Mutating a minibinder against a nicotinamidase-related amidase

The target was a nicotinamidase-related amidase from Actinomycetes.

Target sequence: MTTALILIDLQEWVVERYAPDGGTAAARAAERARRSFRRSGDLVVHVRHLALDGSDGGPGSATTRFVDEVTVEDGEPVVDKYDRSAFAGTALHDTLRAHAVDDVVLAGLVTEGGIASTAVDALRLGYEVSVLLPAIAANTPEGHRRTLDDLRDRGVTLRA

Starting minibinder sequence: MTEEEFEKLLESDLPPEEIAKKIFKVFDENSFGSDEFLKRLFLKAVKYFKDKGVEELAKQIPYV

Backbone model:
Amino acid sequence: MTTALILIDLQEWVVERYAPDGGTAAARAAERARRSFRRSGDLVVHVRHLALDGSDGGPGSATTRFVDEVTVEDGEPVVDKYDRSAFAGTALHDTLRAHAVDDVVLAGLVTEGGIASTAVDALRLGYEVSVLLPAIAANTPEGHRRTLDDLRDRGVTLRA
Amino acid sequence: MTEEEFEKLLESDLPPEEIAKKIFKVFDENSFGSDEFLKRLFLKAVKYFKDKGVEELAKQIPYV
């Protein structure tokens, strides 16, 4: 089983706008997971959301940068997305296939958005899917609970 | 909510601030809607807020 860690939207503007209460804590947990995956020789992919309406300042803007809590090292691809799913319109699937990945662990922001949409796409594409609970944060507590219940019912493993 | 129901919401006589609250709830409740469906709703909502002079409310839609 070949596993990749996928870090979704751990960016300053996303934390500030959509996950102000839990986003920084999720980013710290994601950094701990990143280090663990790197020690194991497993792939780490960083996903960066770029706003369709340009409200984030657009590509190359300082506001789109990843939070200080998360390191991007050599050998960790960065994938830009404009839709909720990290697979939609991106090279993520091709990247994972090139590394023979069959199991994905999701972390990042936000539970009811990019996490949910990416998890559903990953299942449809045939991946085993886990969500790393300490390393996700939601826009609302109710959205968090509802989304996680739905993901579990779909066969996503929720990891403490 | 269907796309037609969403369009009727945007055409209602409610104040833009009240419509905004309903829009935010739609996106929260439709986490598992198809990405294409949610994208169409997002773009309609952005246009609505722009047309009403309250474009900053579009930034609160959790489309990430």
């Amino acid at each position: 089983m070949t596993t990749a860690l996928i870090l979704i939207d751990l960016q300053e503007w996303v934390v500030e706008r959509y996950a102000p209460d839990g986003g920084t804590a999720a980013a710290r947990a994601a950094e701990r997971a990143r280090r663990s995956f790197r020690r194991s020789g497993d792939l780490v992919v960083h996903v960066r959301h770029l706003a369709l309406d340009g409200s984030d300042g657009g590509p190359g803007s300082a506001t789109t940068r990843f939070v200080d809590e998360v390191t991007v090292e050599d050998g960790e691809p960065v994938v830009d997305k404009y839709d909720r799913s990290a697979f939609a319109g991106t090279a993520l699937h091709d990247t994972l296939r090139a590394h023979a990945v069959d199991d994905v662990v999701l972390a990042g922001l936000v539970t009811e958005g990019g996490i949910a949409s990416t998890a559903v796409d990953a299942l449809r594409l045939g991946y085993e899917v886990s969500v790393l609970l300490p390393a996700i944060a939601a826009n609302t507590p109710e959205g968090h609970r509802r989304t996680l219940d739905d993901l579990r019912d779909r066969g996503v493993t929720l990891r403490a | 909510m269907t796309e037609e129901e969403f369009e009727k919401l945007l055409e209602s006589d409610l104040p833009p601030e009240e419509i905004a609250k309903k829009i935010f709830k739609v996106f929260d409740e439709n986490s598992f809607g198809s990405d294409e469906f949610l994208k169409r709703l997002f773009l309609k909502a952005v246009k609505y807020f722009k047309d009403k002079g309250v474009e900053e409310l579009a930034k609160q839609i959790p489309y990430v």

All structures and binding outcomes here were predicted by computation, and none was measured.

The first design carried D28N, in the binder's second helix. The starting binder had no reliable pose on the target, so Asp28 had no contacts to describe. The mutant was predicted to bind better and became the baseline, the best design so far and the parent of the next. Asn28 formed a hydrogen bond to target Asn139. An amide can donate hydrogen bonds as well as accept them, and shedding a negative charge may also have helped near target Glu112.

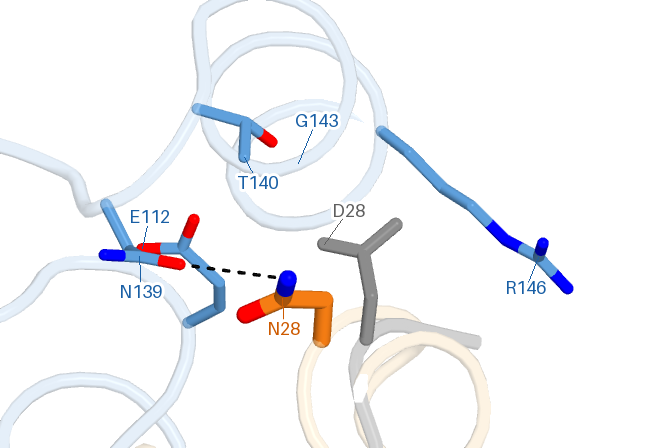
D28N is shown with the old side chain in gray, the new one in orange, and target residues including Glu112, Asn139 and Arg146 in blue. Each close-up shows one of several predicted models, with close polar atoms joined by dashes; some don't hold up in repeat predictions, and the text doesn't count them.

Next came Q60Y, in the fourth helix, where Gln60 only grazed target Tyr18. Predicted binding was essentially unchanged, and the baseline stayed. Tyr60 rested against target Arg17 and binder Asn28 gained a backbone hydrogen bond with target Arg146, but binder Lys59 left target Ser55. Perhaps the gains and the loss cancelled.

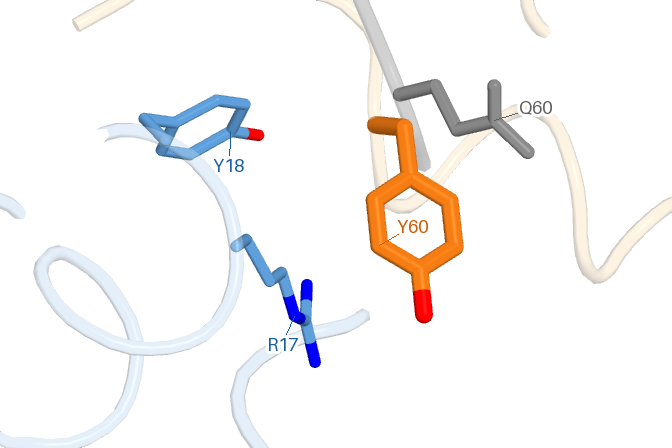
Q60Y is shown beside target Arg17 and Tyr18.

K39D/Y63A changed two residues that both touched target Leu52 and Asp83. Lys39, in the third helix, formed a salt bridge with that aspartate. Tyr63, in the binder's tail, hydrogen-bonded to it, lay against target Arg84 and made a backbone hydrogen bond with target His49. This design was far inferior by the score, and it had no dependable pose. Reversing the charge probably created repulsion while alanine removed the ring's contacts, but the two effects could not be separated.

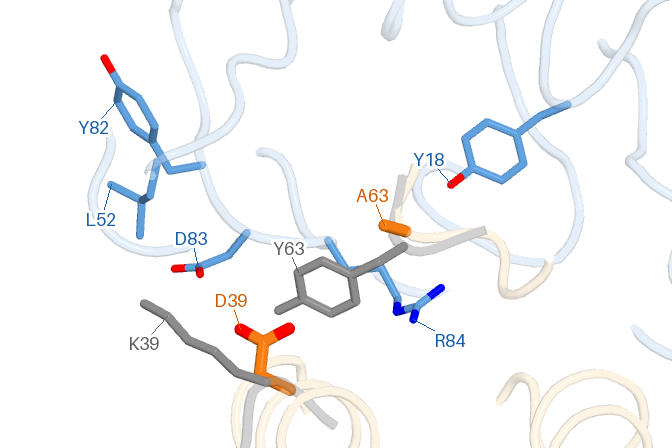
K39D/Y63A is shown with target Leu52, Asp83 and Arg84.

F32D fell in the loop after the second helix, where Phe32 lay against target Ala116, Val120, Asp150, Leu151 and Arg154. Predicted binding was reduced, and the binder could no longer be placed with confidence. A carboxylate likely suited neither this largely nonpolar patch nor the negative charge of target Asp150.

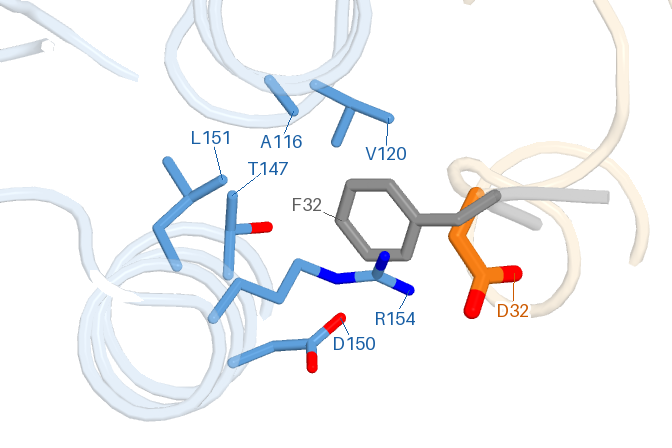
F32D is laid onto the earlier design's pose, among target Val120, Asp150, Leu151 and Arg154.

Y63R replaced only the tail tyrosine, which contacted target His49, Leu52, Asp83 and Arg84. The design was predicted to bind worse, and its placement was uncertain. Arginine might have paired with target Asp83, but it lacked the aromatic ring and may have been repelled by target Arg84.

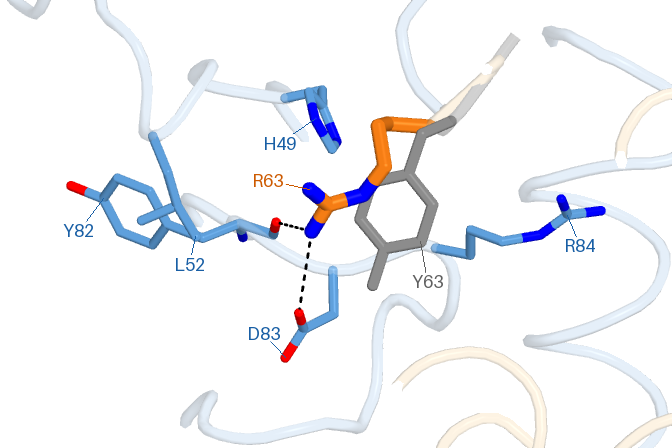
Y63R is shown with target His49, Leu52, Asp83 and Arg84.

In the third helix, L43I altered a leucine that just brushed target Leu52. It proved inferior by the score, with no convincing pose. So light a contact did not explain this, although isoleucine's branch near the backbone may have disturbed the helix.

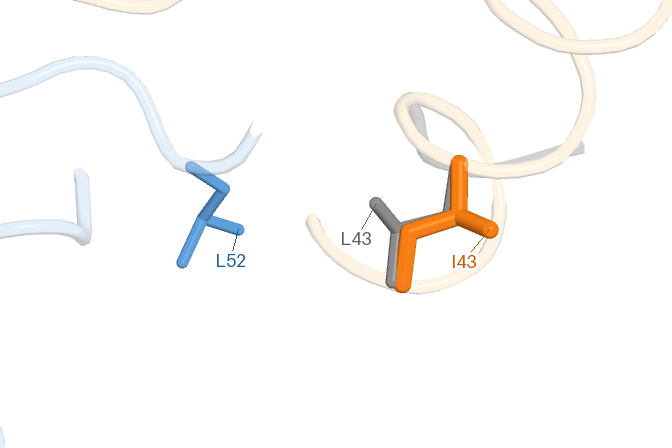
L43I is shown next to target Leu52.

The next design was N28S/V64I. Asn28 hydrogen-bonded to target Asn139. Val64, the binder's last residue, nestled among target Trp13, Tyr18, His49 and Val110, with backbone hydrogen bonds to target Lys81 and Gly114. Predicted binding was reduced, and no trustworthy pose emerged. Serine may have been too short, or isoleucine too large, and neither could be blamed alone.

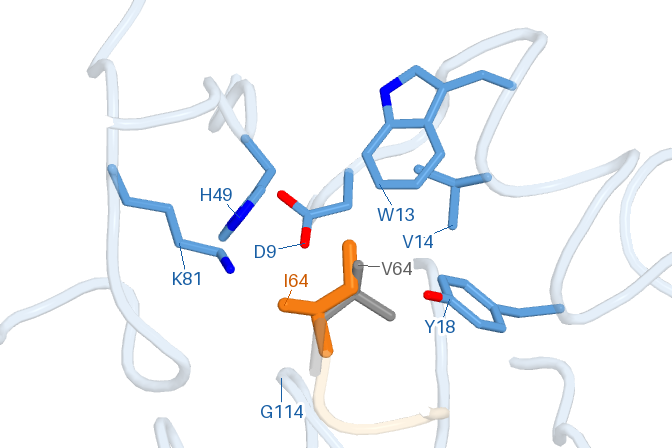
V64I is shown among target Trp13, Tyr18, His49, Lys81 and Gly114.

F42H changed a third-helix ring that leaned on target Leu52. This design was predicted to bind worse and lacked a well-defined pose. Histidine, smaller and more polar, was probably a poorer partner for a leucine.

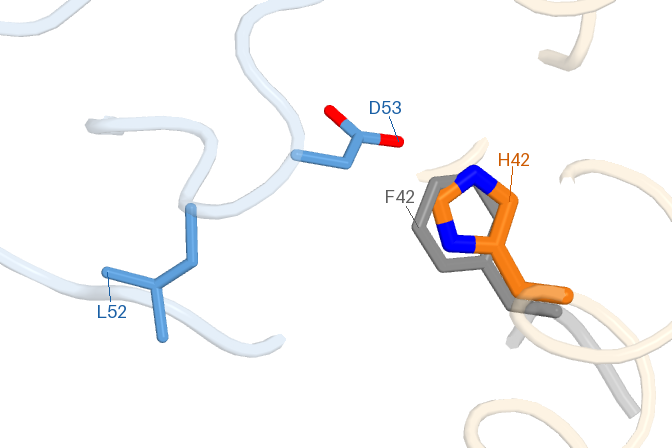
F42H is shown beside target Leu52 and Asp53.

N30Q lengthened a loop residue that made only glancing contact with target Arg84. It was inferior by the score and left the binder's position in doubt. The contacts offered no clear reason, though asparagine may have supported the loop's shape.

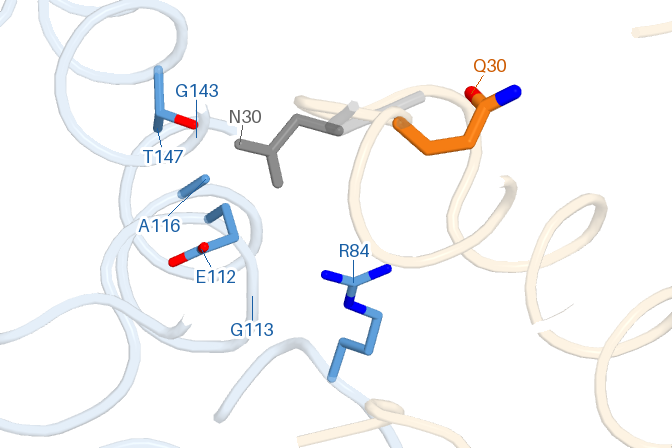
N30Q is shown with target Arg84, Glu112 and Thr147.

V64F changed only the terminal valine, which was surrounded by target Trp13, Tyr18, His49 and Val110. The mutation reduced predicted binding, and the pose became unreliable. The likely reason was size, with too little room in this pocket for a phenyl ring.

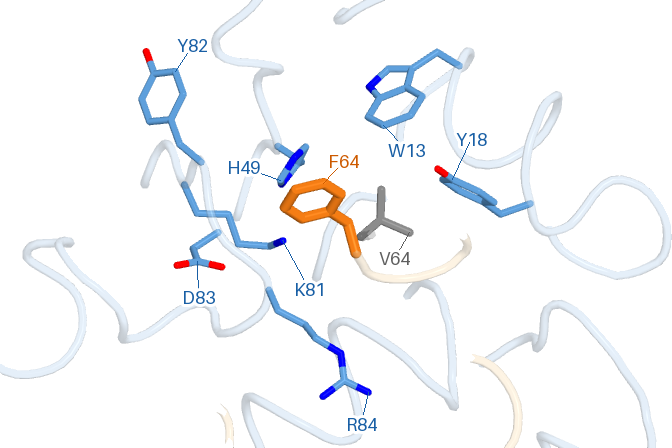
V64F is shown with target Trp13, Tyr18, His49 and Lys81.

The baseline still carried only D28N when S31A/F32L was made. Ser31 had no consistent target contact, while Phe32 covered the patch around target Val120 and Leu151. The design was far superior by the score, and both mutations joined the baseline. Ala31 sat against target Glu112 and Thr147 and made a backbone hydrogen bond with target Arg84, which binder Phe27 no longer did. Leu32 kept the old ring's partners except target Ala116. Nearby, binder Phe24 settled onto target Asn139 and Thr140, and binder Asn28 switched its hydrogen bond from target Asn139 to Glu112. The compact nonpolar pair apparently let this stretch reseat itself, though neither mutation was tested separately.

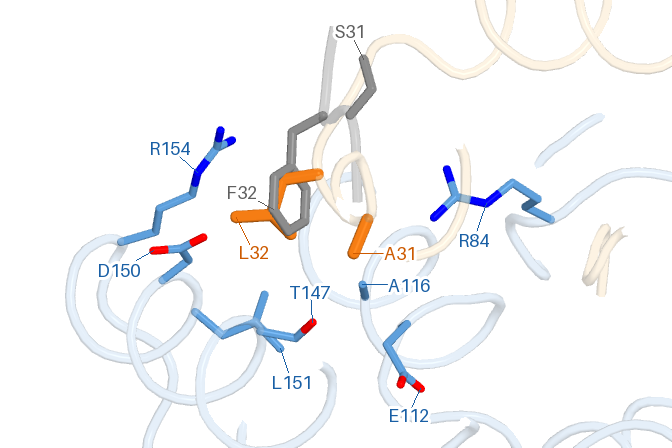
S31A/F32L is shown with target Arg84, Glu112, Thr147 and Leu151.

L38V shortened a third-helix residue lying against target Arg84. The design was predicted to bind worse than the new baseline. Val38 still touched that arginine, but binder Phe24 lost target Asn139 and Thr140, and binder Asn28 lost its hydrogen bond to target Glu112. The shorter side chain may have shifted how the helices sat.

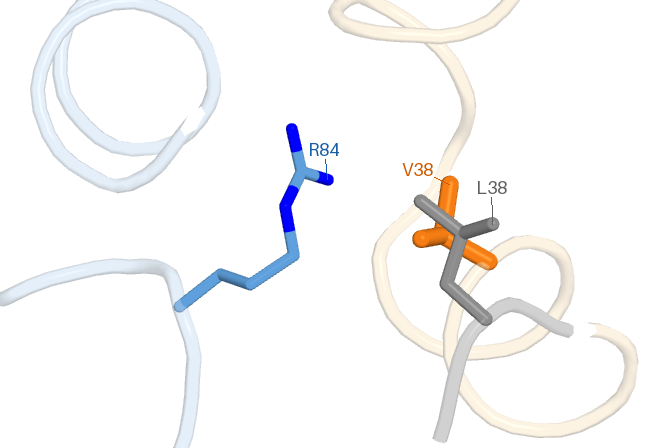
L38V is shown against target Arg84.

Y63P returned to the tyrosine that hydrogen-bonded with target His49 and Asp83 and touched target Arg84. Predicted binding was greatly reduced, with no credible pose remaining. Proline has no aromatic ring, hydroxyl or backbone NH, and it restricts the chain, so it probably disrupted both the tail's contacts and its shape.

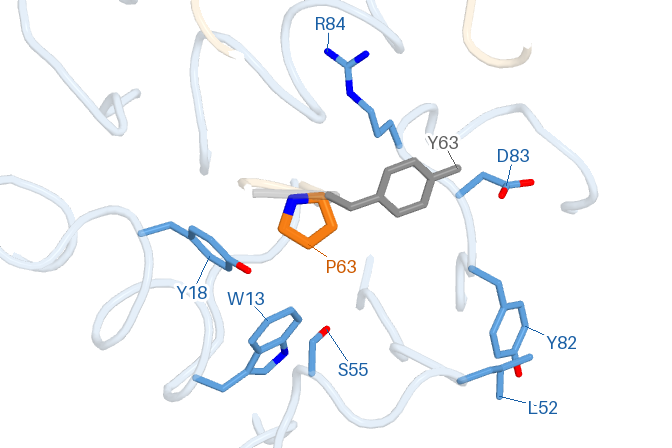
Y63P is shown with target Tyr18, Leu52, Asp83 and Arg84.

With L32Y, a ring replaced the leucine that touched target Val120, Asp150, Leu151 and Arg154. This design was inferior by the score. Tyr32 reached target Ala116 and hydrogen-bonded to target Asp150, but left target Arg154. Binder Phe27 and Asn28 regained their earlier hydrogen bonds. Binder Ala31 lost target Thr147 and traded its backbone bond with target Arg84 for one with Ser117, which in turn lost its bond to binder Asp35. The bulkier ring seemed to push the loop back toward its former arrangement, at a cost the new bonds did not repay.

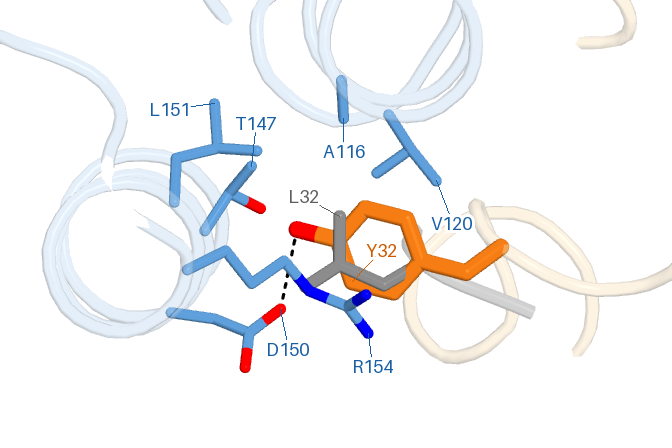
L32Y is shown among target Ala116, Val120, Asp150 and Leu151.

F42Y added a hydroxyl to the ring resting on target Leu52. Predicted binding was improved, and Tyr42 entered the baseline. It rested on the same leucine and gained no partner, so the contacts did not explain the result. Possibly tyrosine preserved the broad ring that histidine lacked while offering a polar tip to water.

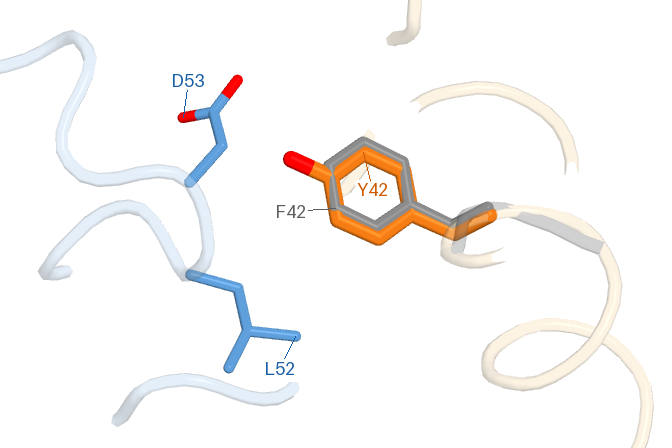
F42Y is shown beside target Leu52 and Asp53.

E29R reversed the charge of a second-helix glutamate that lightly touched target Arg146. The design was predicted to bind far worse. Arg29 now stood close to that positive residue, while binder Lys59 lost target Ser55 and binder Tyr63 lost target Leu52. Repulsion between the arginines was the likely cause, a reminder that charge can matter even where contact is slight.

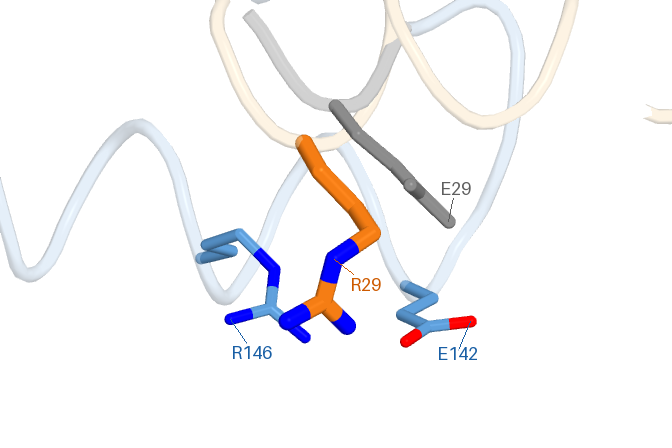
E29R is shown with target Glu142 and Arg146.

The best design overall carried D28N/S31A/F32L/F42Y. It was predicted to bind far better than the start, and its interface was modelled with confidence.

Final sequence: MTEEEFEKLLESDLPPEEIAKKIFKVFNENALGSDEFLKRLYLKAVKYFKDKGVEELAKQIPYV

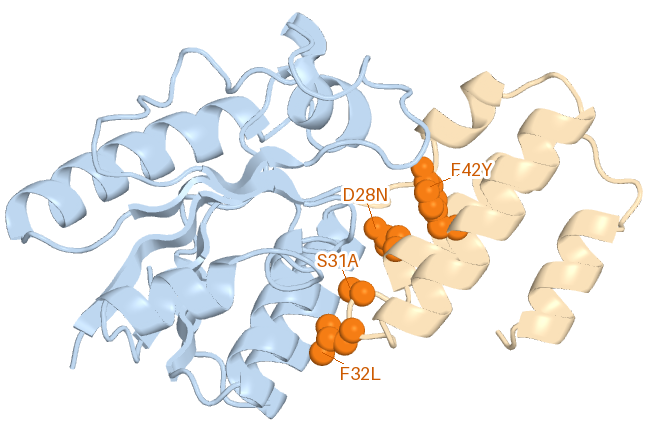
The final complex is shown with the target in pale blue, the binder in pale orange, and the side chains that differ from the start as orange spheres.

So what did this target want from a binder? Around the second helix and the following loop, the predictions favored a neutral amide at binder position 28, hydrogen-bonding to target Glu112 and Arg146, with binder Phe24 resting on target Asn139 and Thr140. They also favored the compact nonpolar pair of binder Ala31 and Leu32, facing target Thr147, Val120 and Leu151. In the third helix, they favored binder Leu38 against target Arg84 and a large aromatic, best as Tyr42, against target Leu52. Binder Asp35 and Lys39 supplied salt bridges to target Arg84 and Asp83, although neither was tested alone.

In the tail, the predictions favored keeping binder Tyr63 against target Asp83 and Arg84, and the small Val64 among target Trp13, Tyr18 and His49, with binder Lys59, Ile61 and Pro62 running along that same Tyr18. They disfavored aspartate or tyrosine at binder position 32, a positive charge at 29, a bulky ring at 64 and every replacement tried at 63. Even the mild-looking N30Q, L38V and L43I reduced predicted binding, so similar chemistry was no guarantee of a harmless swap.